Substitutions in an antibody Fv against RimM

The target was the PRC barrel domain of ribosome maturation factor RimM from Clavibacter sepedonicus.

Target sequence: PDAWYDHQLVGLKVLRDGVEVGTVSLVDHFPAQDLLHVDTPSGTVLVPFVQAIVPSVDVEAGTLVITPPLGL

Starting heavy (HC) and light (LC) chains, each numbered sequentially: VH: QVQLVQSGAEVRKPGASVTVSCKTSGYTLADYDLVWVRQAPGQGLEWMGVINTYSGRTYFAQKFKGRVTLTRDTSTSTVFMELSSLRSDDTAIYYCARGAYFFVGNDVTTTMDFWGQGTLVTVSS VL: DIVMTQSPLSLPVTPGEAASISCRSSQSVVHSNGNSYLDWYLQKPGQSPQLLIYLASRRYTGVPHRFSGSGSGTEFTLKISRVEAEDVGVYYCMQNISDITFGQGTKVEIK

This is the structural model for those sequences.
């Protein structure tokens, strides 16, 4: 409850493999999970806010990093 | 390898509080949510709530709001569930379970793929 | 809350027989992505629950192929094509489209 507030996450540039892929537009508190809404040129992607998928958040730099989840 | 090991059985009087711990191993605690489910004697499963172990955020079933607290300590890979203002109908086995994410296109669902062994909490006068 | 209703509540079977368990939800558990957010769990005697099926029909890793799930919307079925002794226990359906709720359980026993 004290790592990040929603307002610190909204607006962050989202990086994947060092490449900017989108921007956090919303933090959704869906039952049983926190989801980041990442707006990309091809639409909104839902990203679980857990370390395996979001290994780093740098509020000062205005960025966060995602790693795509492996299937099944 | 993935294991969730819970603290031992507890006996409490009505009005007291109880804390059940869930120590995880075989994975990084912050990589998955932790879900709490209980089962009263001879009854089915009842979801209590969930903690996002990365952010520390929690969500509870309506009937438990105000009485349940979930906290985590990532340095010991442990989650704690405290239930306060105990009543006799809180007698149950309490389970922790790992919330695994599965993706379908741009959407995601969560399942409970690994469970702790359960902790019996008995509330009696 | 979404109410999950299972039938039958008790299901005695002969080893090698097929078994079928129904689960009905009081509201649709279909996500806007088209999938039904419905799991099946087995709790063997004296054990913690274990995941069998997620998204109505997908078998979790290591679950034998004799278990299959089907259904959509509000009506779901778990089938066991040939029941083995190790399959005894209580089966629960669960939805997680909203606050998680479980069915009341179906006890499968060898007769």
């Amino acid at each position: 409850p004290d790592a990040w507030y929603d307002h610190q996450l909204v607006g962050l540039k989202v990086l994947r493999d060092g490449v900017e892929v989108g921007t956090v537009s919303l933090v959704d508190h869906f039952p049983a999970q926190d989801l980041l809404h990442v707006d990309t040129p091809s639409g909104t992607v839902l990203v679980p806010f857990v370390q395996a998928i979001v290994p780093s958040v740098d509020v000062e730099a205005g960025t966060l990093v995602i790693t795509p989840p492996l299937g099944l | 390898q993935v294991q969730l090991v819970q603290s031992g059985a507890e006996v409490r009087k009505p009005g007291a509080s109880v804390t059940v711990s869930c120590k995880t191993s075989g994975y990084t605690l912050a990589d998955y949510d932790l879900v709490w489910v209980r089962q009263a004697p001879g009854q089915g499963l009842e979801w209590m709530g969930v903690i996002n172990t990365y952010s520390g955020r929690t969500y509870f079933a309506q009937k438990f709001k105000g009485r349940v607290t979930l906290t985590r300590d990532t340095s010991t890979s442990t989650v704690f569930m405290e239930l306060s203002s105990l009543r006799s109908d809180d007698t149950a086995i309490y389970y922790c379970a790992r919330g695994a994410y599965f993706f379908v296109g741009n959407d995601v669902t969560t399942t409970m793929d690994f469970w702790g062994q359960g902790t019996l909490v008995t509330v009696s006068s | 809350d979404i109410v999950m209703t299972q039938s039958p509540l008790s299901l005695p079977v002969t080893p090698g027989e097929a078994a079928s368990i129904s689960c009905r939800s009081s509201q649709s558990v279909v996500h806007s992505n088209g999938n039904s957010y419905l799991d099946w769990y087995l709790q063997k005697p004296g054990q913690s629950p274990q995941l069998l099926i997620y998204l109505a029909s997908r078998r979790y890793t290591g679950v034998p192929h004799r278990f299959s799930g089907s259904g959509s919307g509000t009506e779901f079925t778990l089938k066991i094509s040939r029941v083995e002794a190790e399959d005894v226990g209580v089966y629960y359906c669960m939805q997680n489209i909203s606050d998680i709720t479980f069915g009341q359980g179906t006890k499968v026993e060898i007769k």

All structures and binding effects here were computed, not measured.

1. The first round combined HC Y59->K with LC S98->K. The tyrosine had hydrogen-bonded and packed with target H29 and D34, while the serine grazed target P31. The variant was predicted to keep roughly the starting affinity and was not adopted. HC K59 made no lasting contact and LC K98 still only grazed, suggesting that the tyrosine's contacts were dispensable.

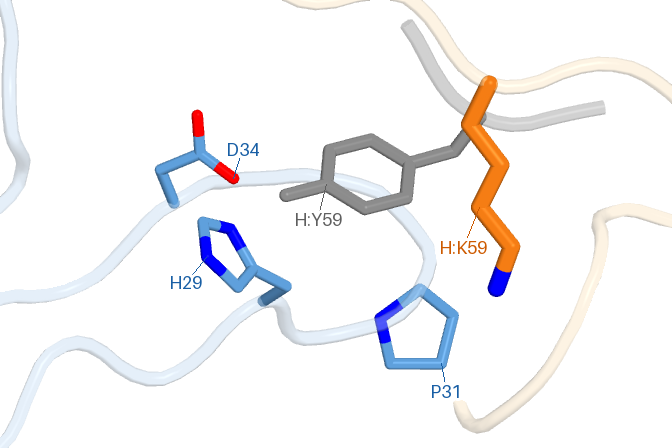
HC Y59->K near target H29, P31 and D34, with the old side chain gray, the new one orange and target residues blue. Here and below, any dashes link polar atoms that lie close in one sampled model; the text counts only contacts that most of the models share.

2. Next came HC T28->P, Y54->P and Y59->F. T28 had brushed target Q51, and Y59 met target H29 and D34. Y54, in CDR-H2, lay against target W4, F49, V50, Q51 and V54, hydrogen-bonding to the last one's backbone. This form was modelled to grip less tightly and was dropped. No reliable pose emerged. Losing the ring and hydroxyl of HC Y54 was a plausible cause, though not isolated.

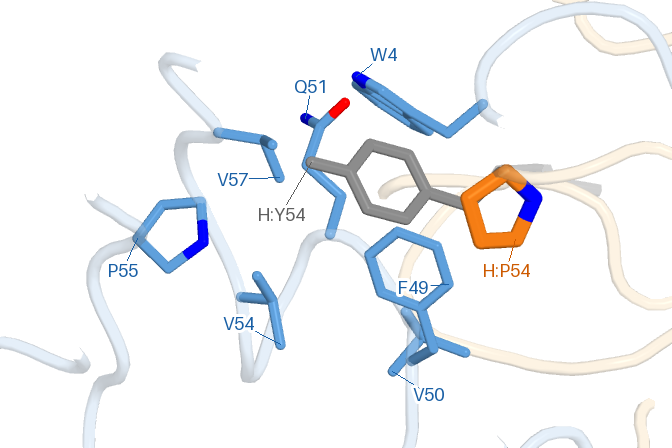
HC Y54->P overlaid on the earlier pose, near target W4, F49, V50, Q51 and V54.

3. HC G99->V altered a CDR-H3 glycine with no stable target contact. Affinity was estimated to be higher, and this became the working design. The valine only grazed target A32, while HC T110 gained packing against target Q33. A branched residue may have helped by restricting the loop's flexibility.

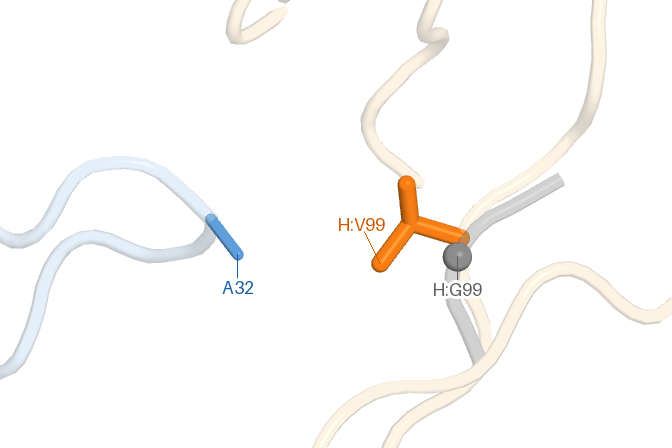
HC G99->V beside target A32.

4. This round joined HC R57->P, Y101->R and F103->Y. R57 had formed a salt bridge with target D34 and contacted D2, H29 and F30. Y101 lay on target P48 and V50, and F103 on target P48, I53, P69 and L72. If tested, the variant should finish far behind the working design, so it was discarded. Its pose was uncertain. Removing a salt bridge and placing charge against a nonpolar patch could both have hurt.

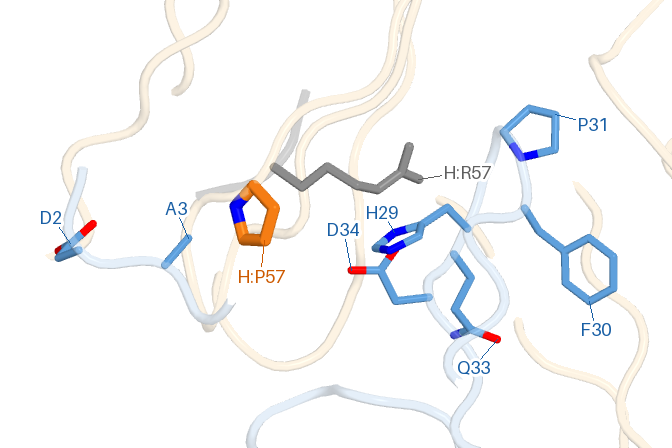
HC R57->P near target D2, H29, F30 and D34.

5. HC A30->T was paired with LC D99->T. The alanine had packed against target Q51 and shared a backbone hydrogen bond with it, and the aspartate skimmed target P31. The variant was predicted to gain affinity and was carried forward. HC T30 added another hydrogen bond to target Q51, and LC T99 settled against target P31. Either could have helped, since threonine offers both a hydroxyl and a methyl group.

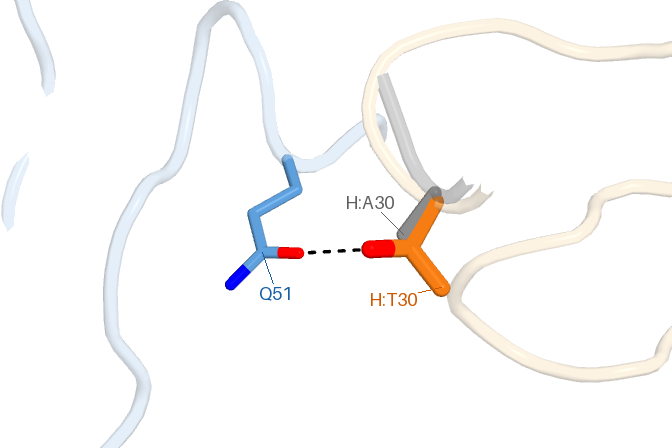
HC A30->T beside target Q51.

6. The substitutions were HC D33->P, HC F102->D and LC I100->L. HC D33 had brushed target A32, Q33 and V50, HC F102 had no persistent contact, and LC I100 rested on target A32. This form was computed to grip more tightly, and all three were kept. HC P33 packed against target Q33 and V50, LC L100 added target P31, and HC D102 stayed clear. Replacing a charge with a compact ring may have suited this largely nonpolar spot.

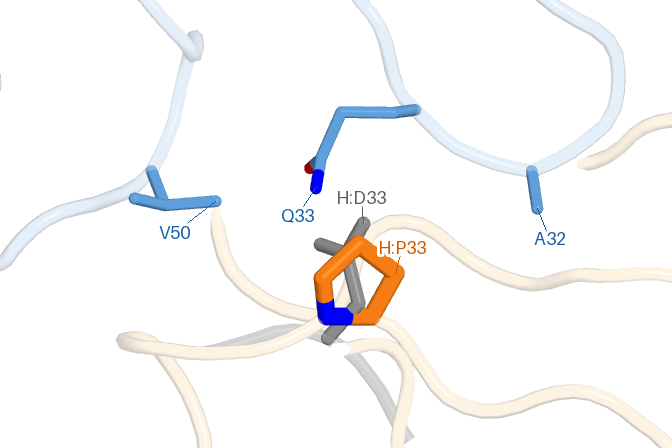
HC D33->P near target A32, Q33 and V50.

7. HC Y101->M came with LC Y60->F and N96->G. HC Y101 had been touching target V50 and I53, LC Y60 made no steady contact, and LC N96 skimmed target P31. Estimated affinity was close to that of the working design, which stayed unchanged. Methionine kept the tyrosine's contacts and added target P48, so a flexible nonpolar chain seemed an adequate replacement. Neither new LC residue made firm contact.

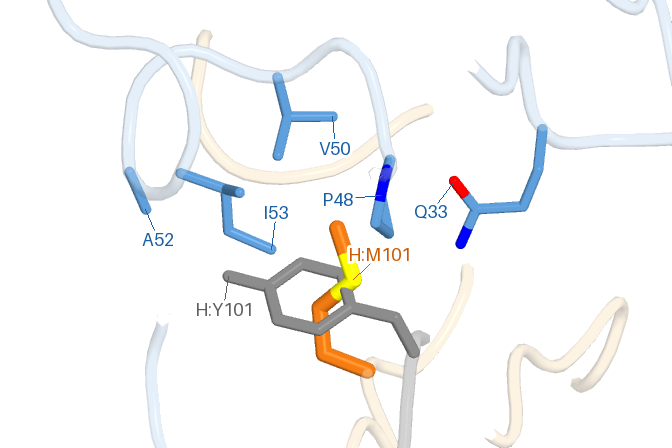
HC Y101->M near target P48, V50 and I53.

8. HC Y101->M and LC N96->G returned, now with HC D107->I, at a position without lasting target contact. In a test, this variant would be expected to beat the working design, and it took over. HC M101 lay against target Q33, P48 and V50, and HC V108 reached target F30. Comparison with round 7 pointed to adding HC I107 or retaining LC Y60. Neither position held a target contact, so the reason remained unclear.

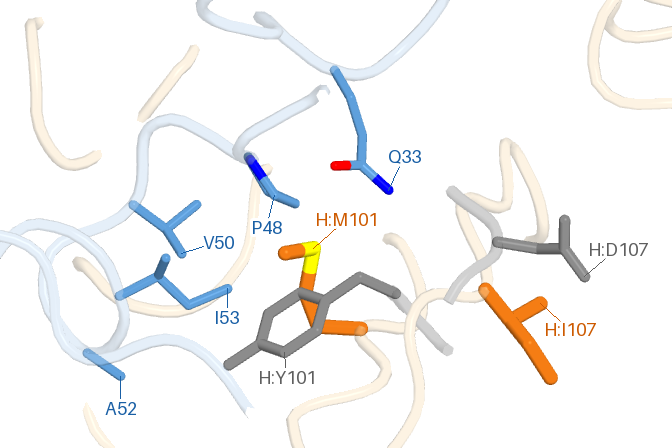
HC Y101->M and D107->I near target Q33, P48, V50 and I53.

9. HC V50->I and M101->R replaced a valine resting on target A32 and the methionine covering target Q33, P48 and V50. The variant was predicted to lose much affinity and was rejected. Isoleucine kept its contact, but arginine merely grazed target V50, A52 and I53. As in round 4, charge on this nonpolar surface was a likely problem.

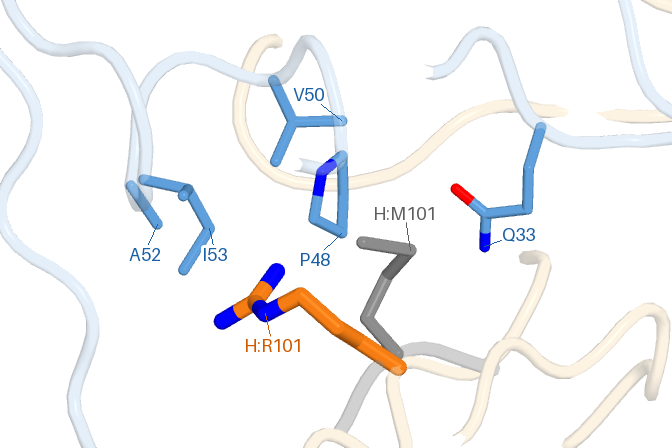
HC M101->R near target P48, V50, A52 and I53.

10. HC Y54->E, HC Y59->S and LC Y37->M exchanged three tyrosines. These had contacted, respectively, the target patch around W4 and F49, target H29 and D34, and target F30. This form was modelled to grip far less tightly and was set aside. It had no dependable pose. Glutamate probably suited the hydrophobic patch poorly, though the other substitutions may have contributed.

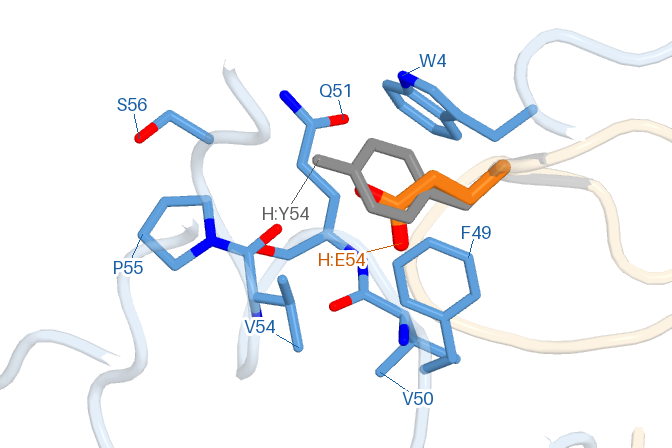
HC Y54->E overlaid on the earlier pose, near target W4, F49, V50 and V54.

11. LC Y37->P alone replaced the CDR-L1 ring lying against target F30. Affinity was estimated to be lower, so the tyrosine stayed. Proline made no stable contact. The cost probably came from lost aromatic packing, a distorted backbone, or both.

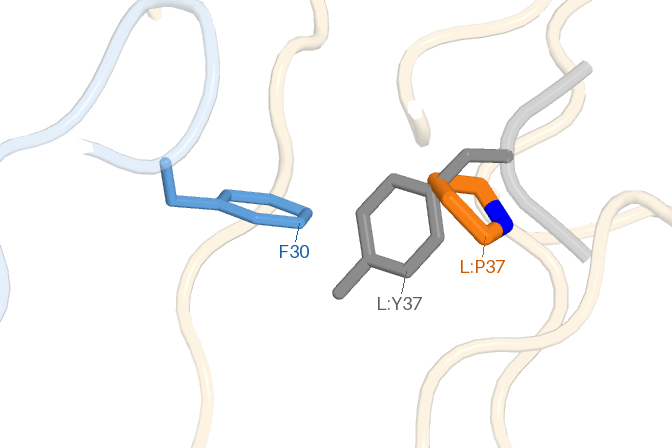
LC Y37->P beside target F30.

12. This round tried HC D31->E, Y54->R and Y59->E. D31 had packed with target A52 and hydrogen-bonded to its backbone, while the tyrosines held the same contacts as in round 10. If tested, the variant should trail the working design by a wide margin, and it was dropped. No trustworthy pose was found. Positive charge at HC 54 seemed no more welcome than negative, although neither was tried alone.

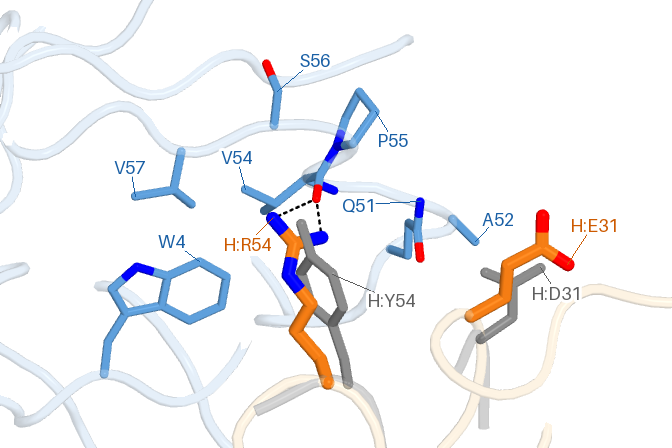
HC Y54->R and D31->E near target W4, Q51, A52 and V54.

13. HC P33->G was paired with HC M101->Y. The proline had sat against target A32 and Q33, and the methionine against target Q33, P48 and V50. A large loss of affinity was predicted, and neither was kept. Glycine lost contact, whereas tyrosine packed with target P48, V50 and I53. Because tyrosine had served there before, suspicion fell mainly on losing the proline's packing and rigidity.

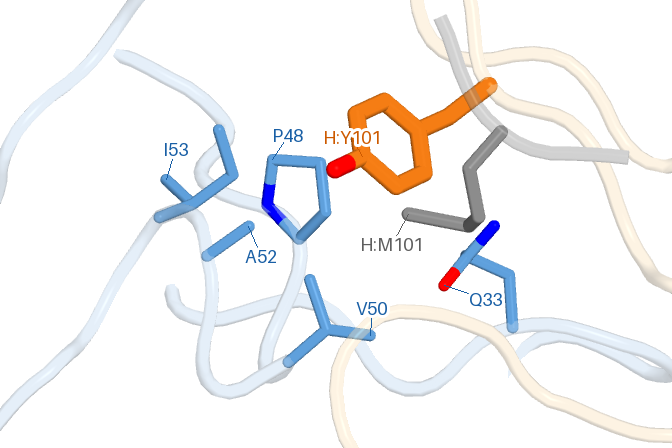
HC M101->Y near target Q33, P48, V50 and I53.

14. HC F103->Y and LC H31->N altered rings that had touched target A52 and I53, and target F30, respectively. This form was computed to grip less tightly and was not adopted. HC Y103 met target I53 and P69, and LC N31 still reached target F30, but LC I97 no longer did. An added hydroxyl among nonpolar residues or thinner packing around target F30 might have been responsible.

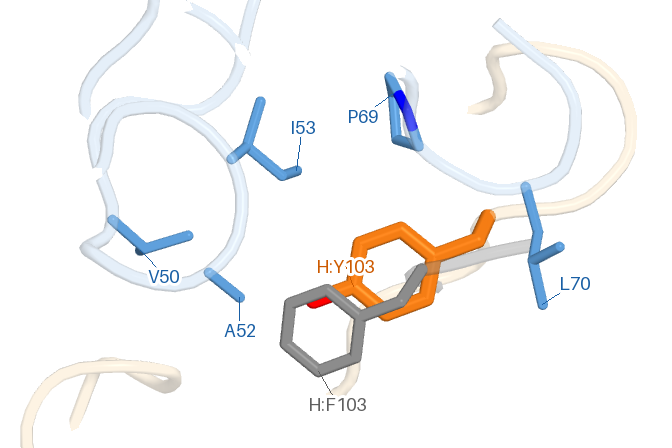
HC F103->Y near target A52, I53 and P69.

15. HC Y59->N removed the tyrosine contacting target H29 and D34, while LC V29->L changed a residue with no steady contact. Affinity was estimated to exceed that of the working design, and both were kept. Neither new residue held on to the target, though HC R57 regained packing against target H29. The contacts did not clearly explain the gain.

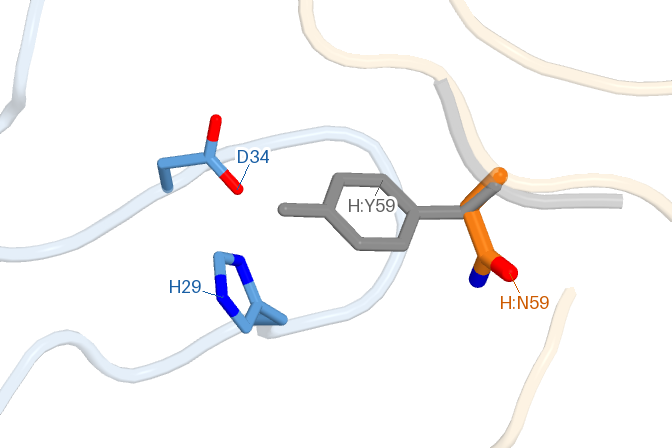
HC Y59->N near target H29 and D34.

Round 15 gave the best design, with a confidently modelled interface and predicted binding far better than at the start. It carried HC A30->T, D33->P, Y59->N, G99->V, Y101->M, F102->D and D107->I, plus LC V29->L, N96->G, D99->T and I100->L.

Final sequences: VH: QVQLVQSGAEVRKPGASVTVSCKTSGYTLTDYPLVWVRQAPGQGLEWMGVINTYSGRTNFAQKFKGRVTLTRDTSTSTVFMELSSLRSDDTAIYYCARVAMDFVGNIVTTTMDFWGQGTLVTVSS VL: DIVMTQSPLSLPVTPGEAASISCRSSQSLVHSNGNSYLDWYLQKPGQSPQLLIYLASRRYTGVPHRFSGSGSGTEFTLKISRVEAEDVGVYYCMQGISTLTFGQGTKVEIK

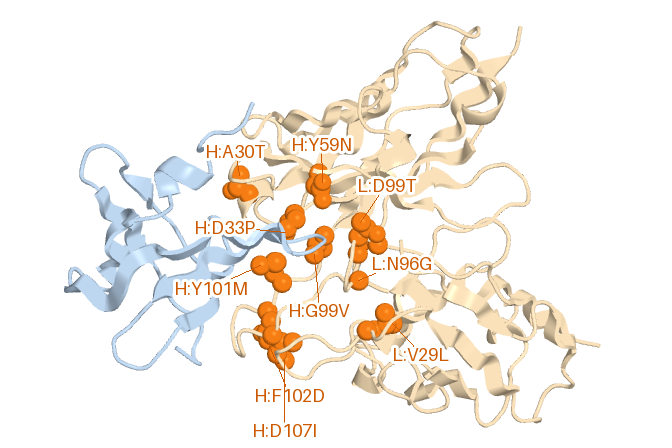
The final complex, with the target pale blue, the binder pale orange and side chains differing from the start as orange spheres.

For this target, the predictions favored nonpolar packing edged with hydrogen bonds. That meant tyrosine at HC 54 against target W4, F49, V50, Q51 and V54, methionine or tyrosine at HC 101 over target P48 and V50, and phenylalanine at HC 103 beside target I53. Compact HC P33 and V99 suited the area around target A32, while LC Y37 and H31 supplied rings against target F30. Hydrogen bonds ran from HC T30 to target Q51, HC D31 to target A52, and HC N52 to target D34 and F49, with HC R57 reaching target D2. HC 59 did not need its tyrosine.

The predictions argued against charge at HC 54 or 101, glycine at HC 33, tyrosine at HC 103, and proline at HC 54, HC 57 or LC 37. Of these, only LC Y37->P was tried alone, so the other warnings rested on combined substitutions.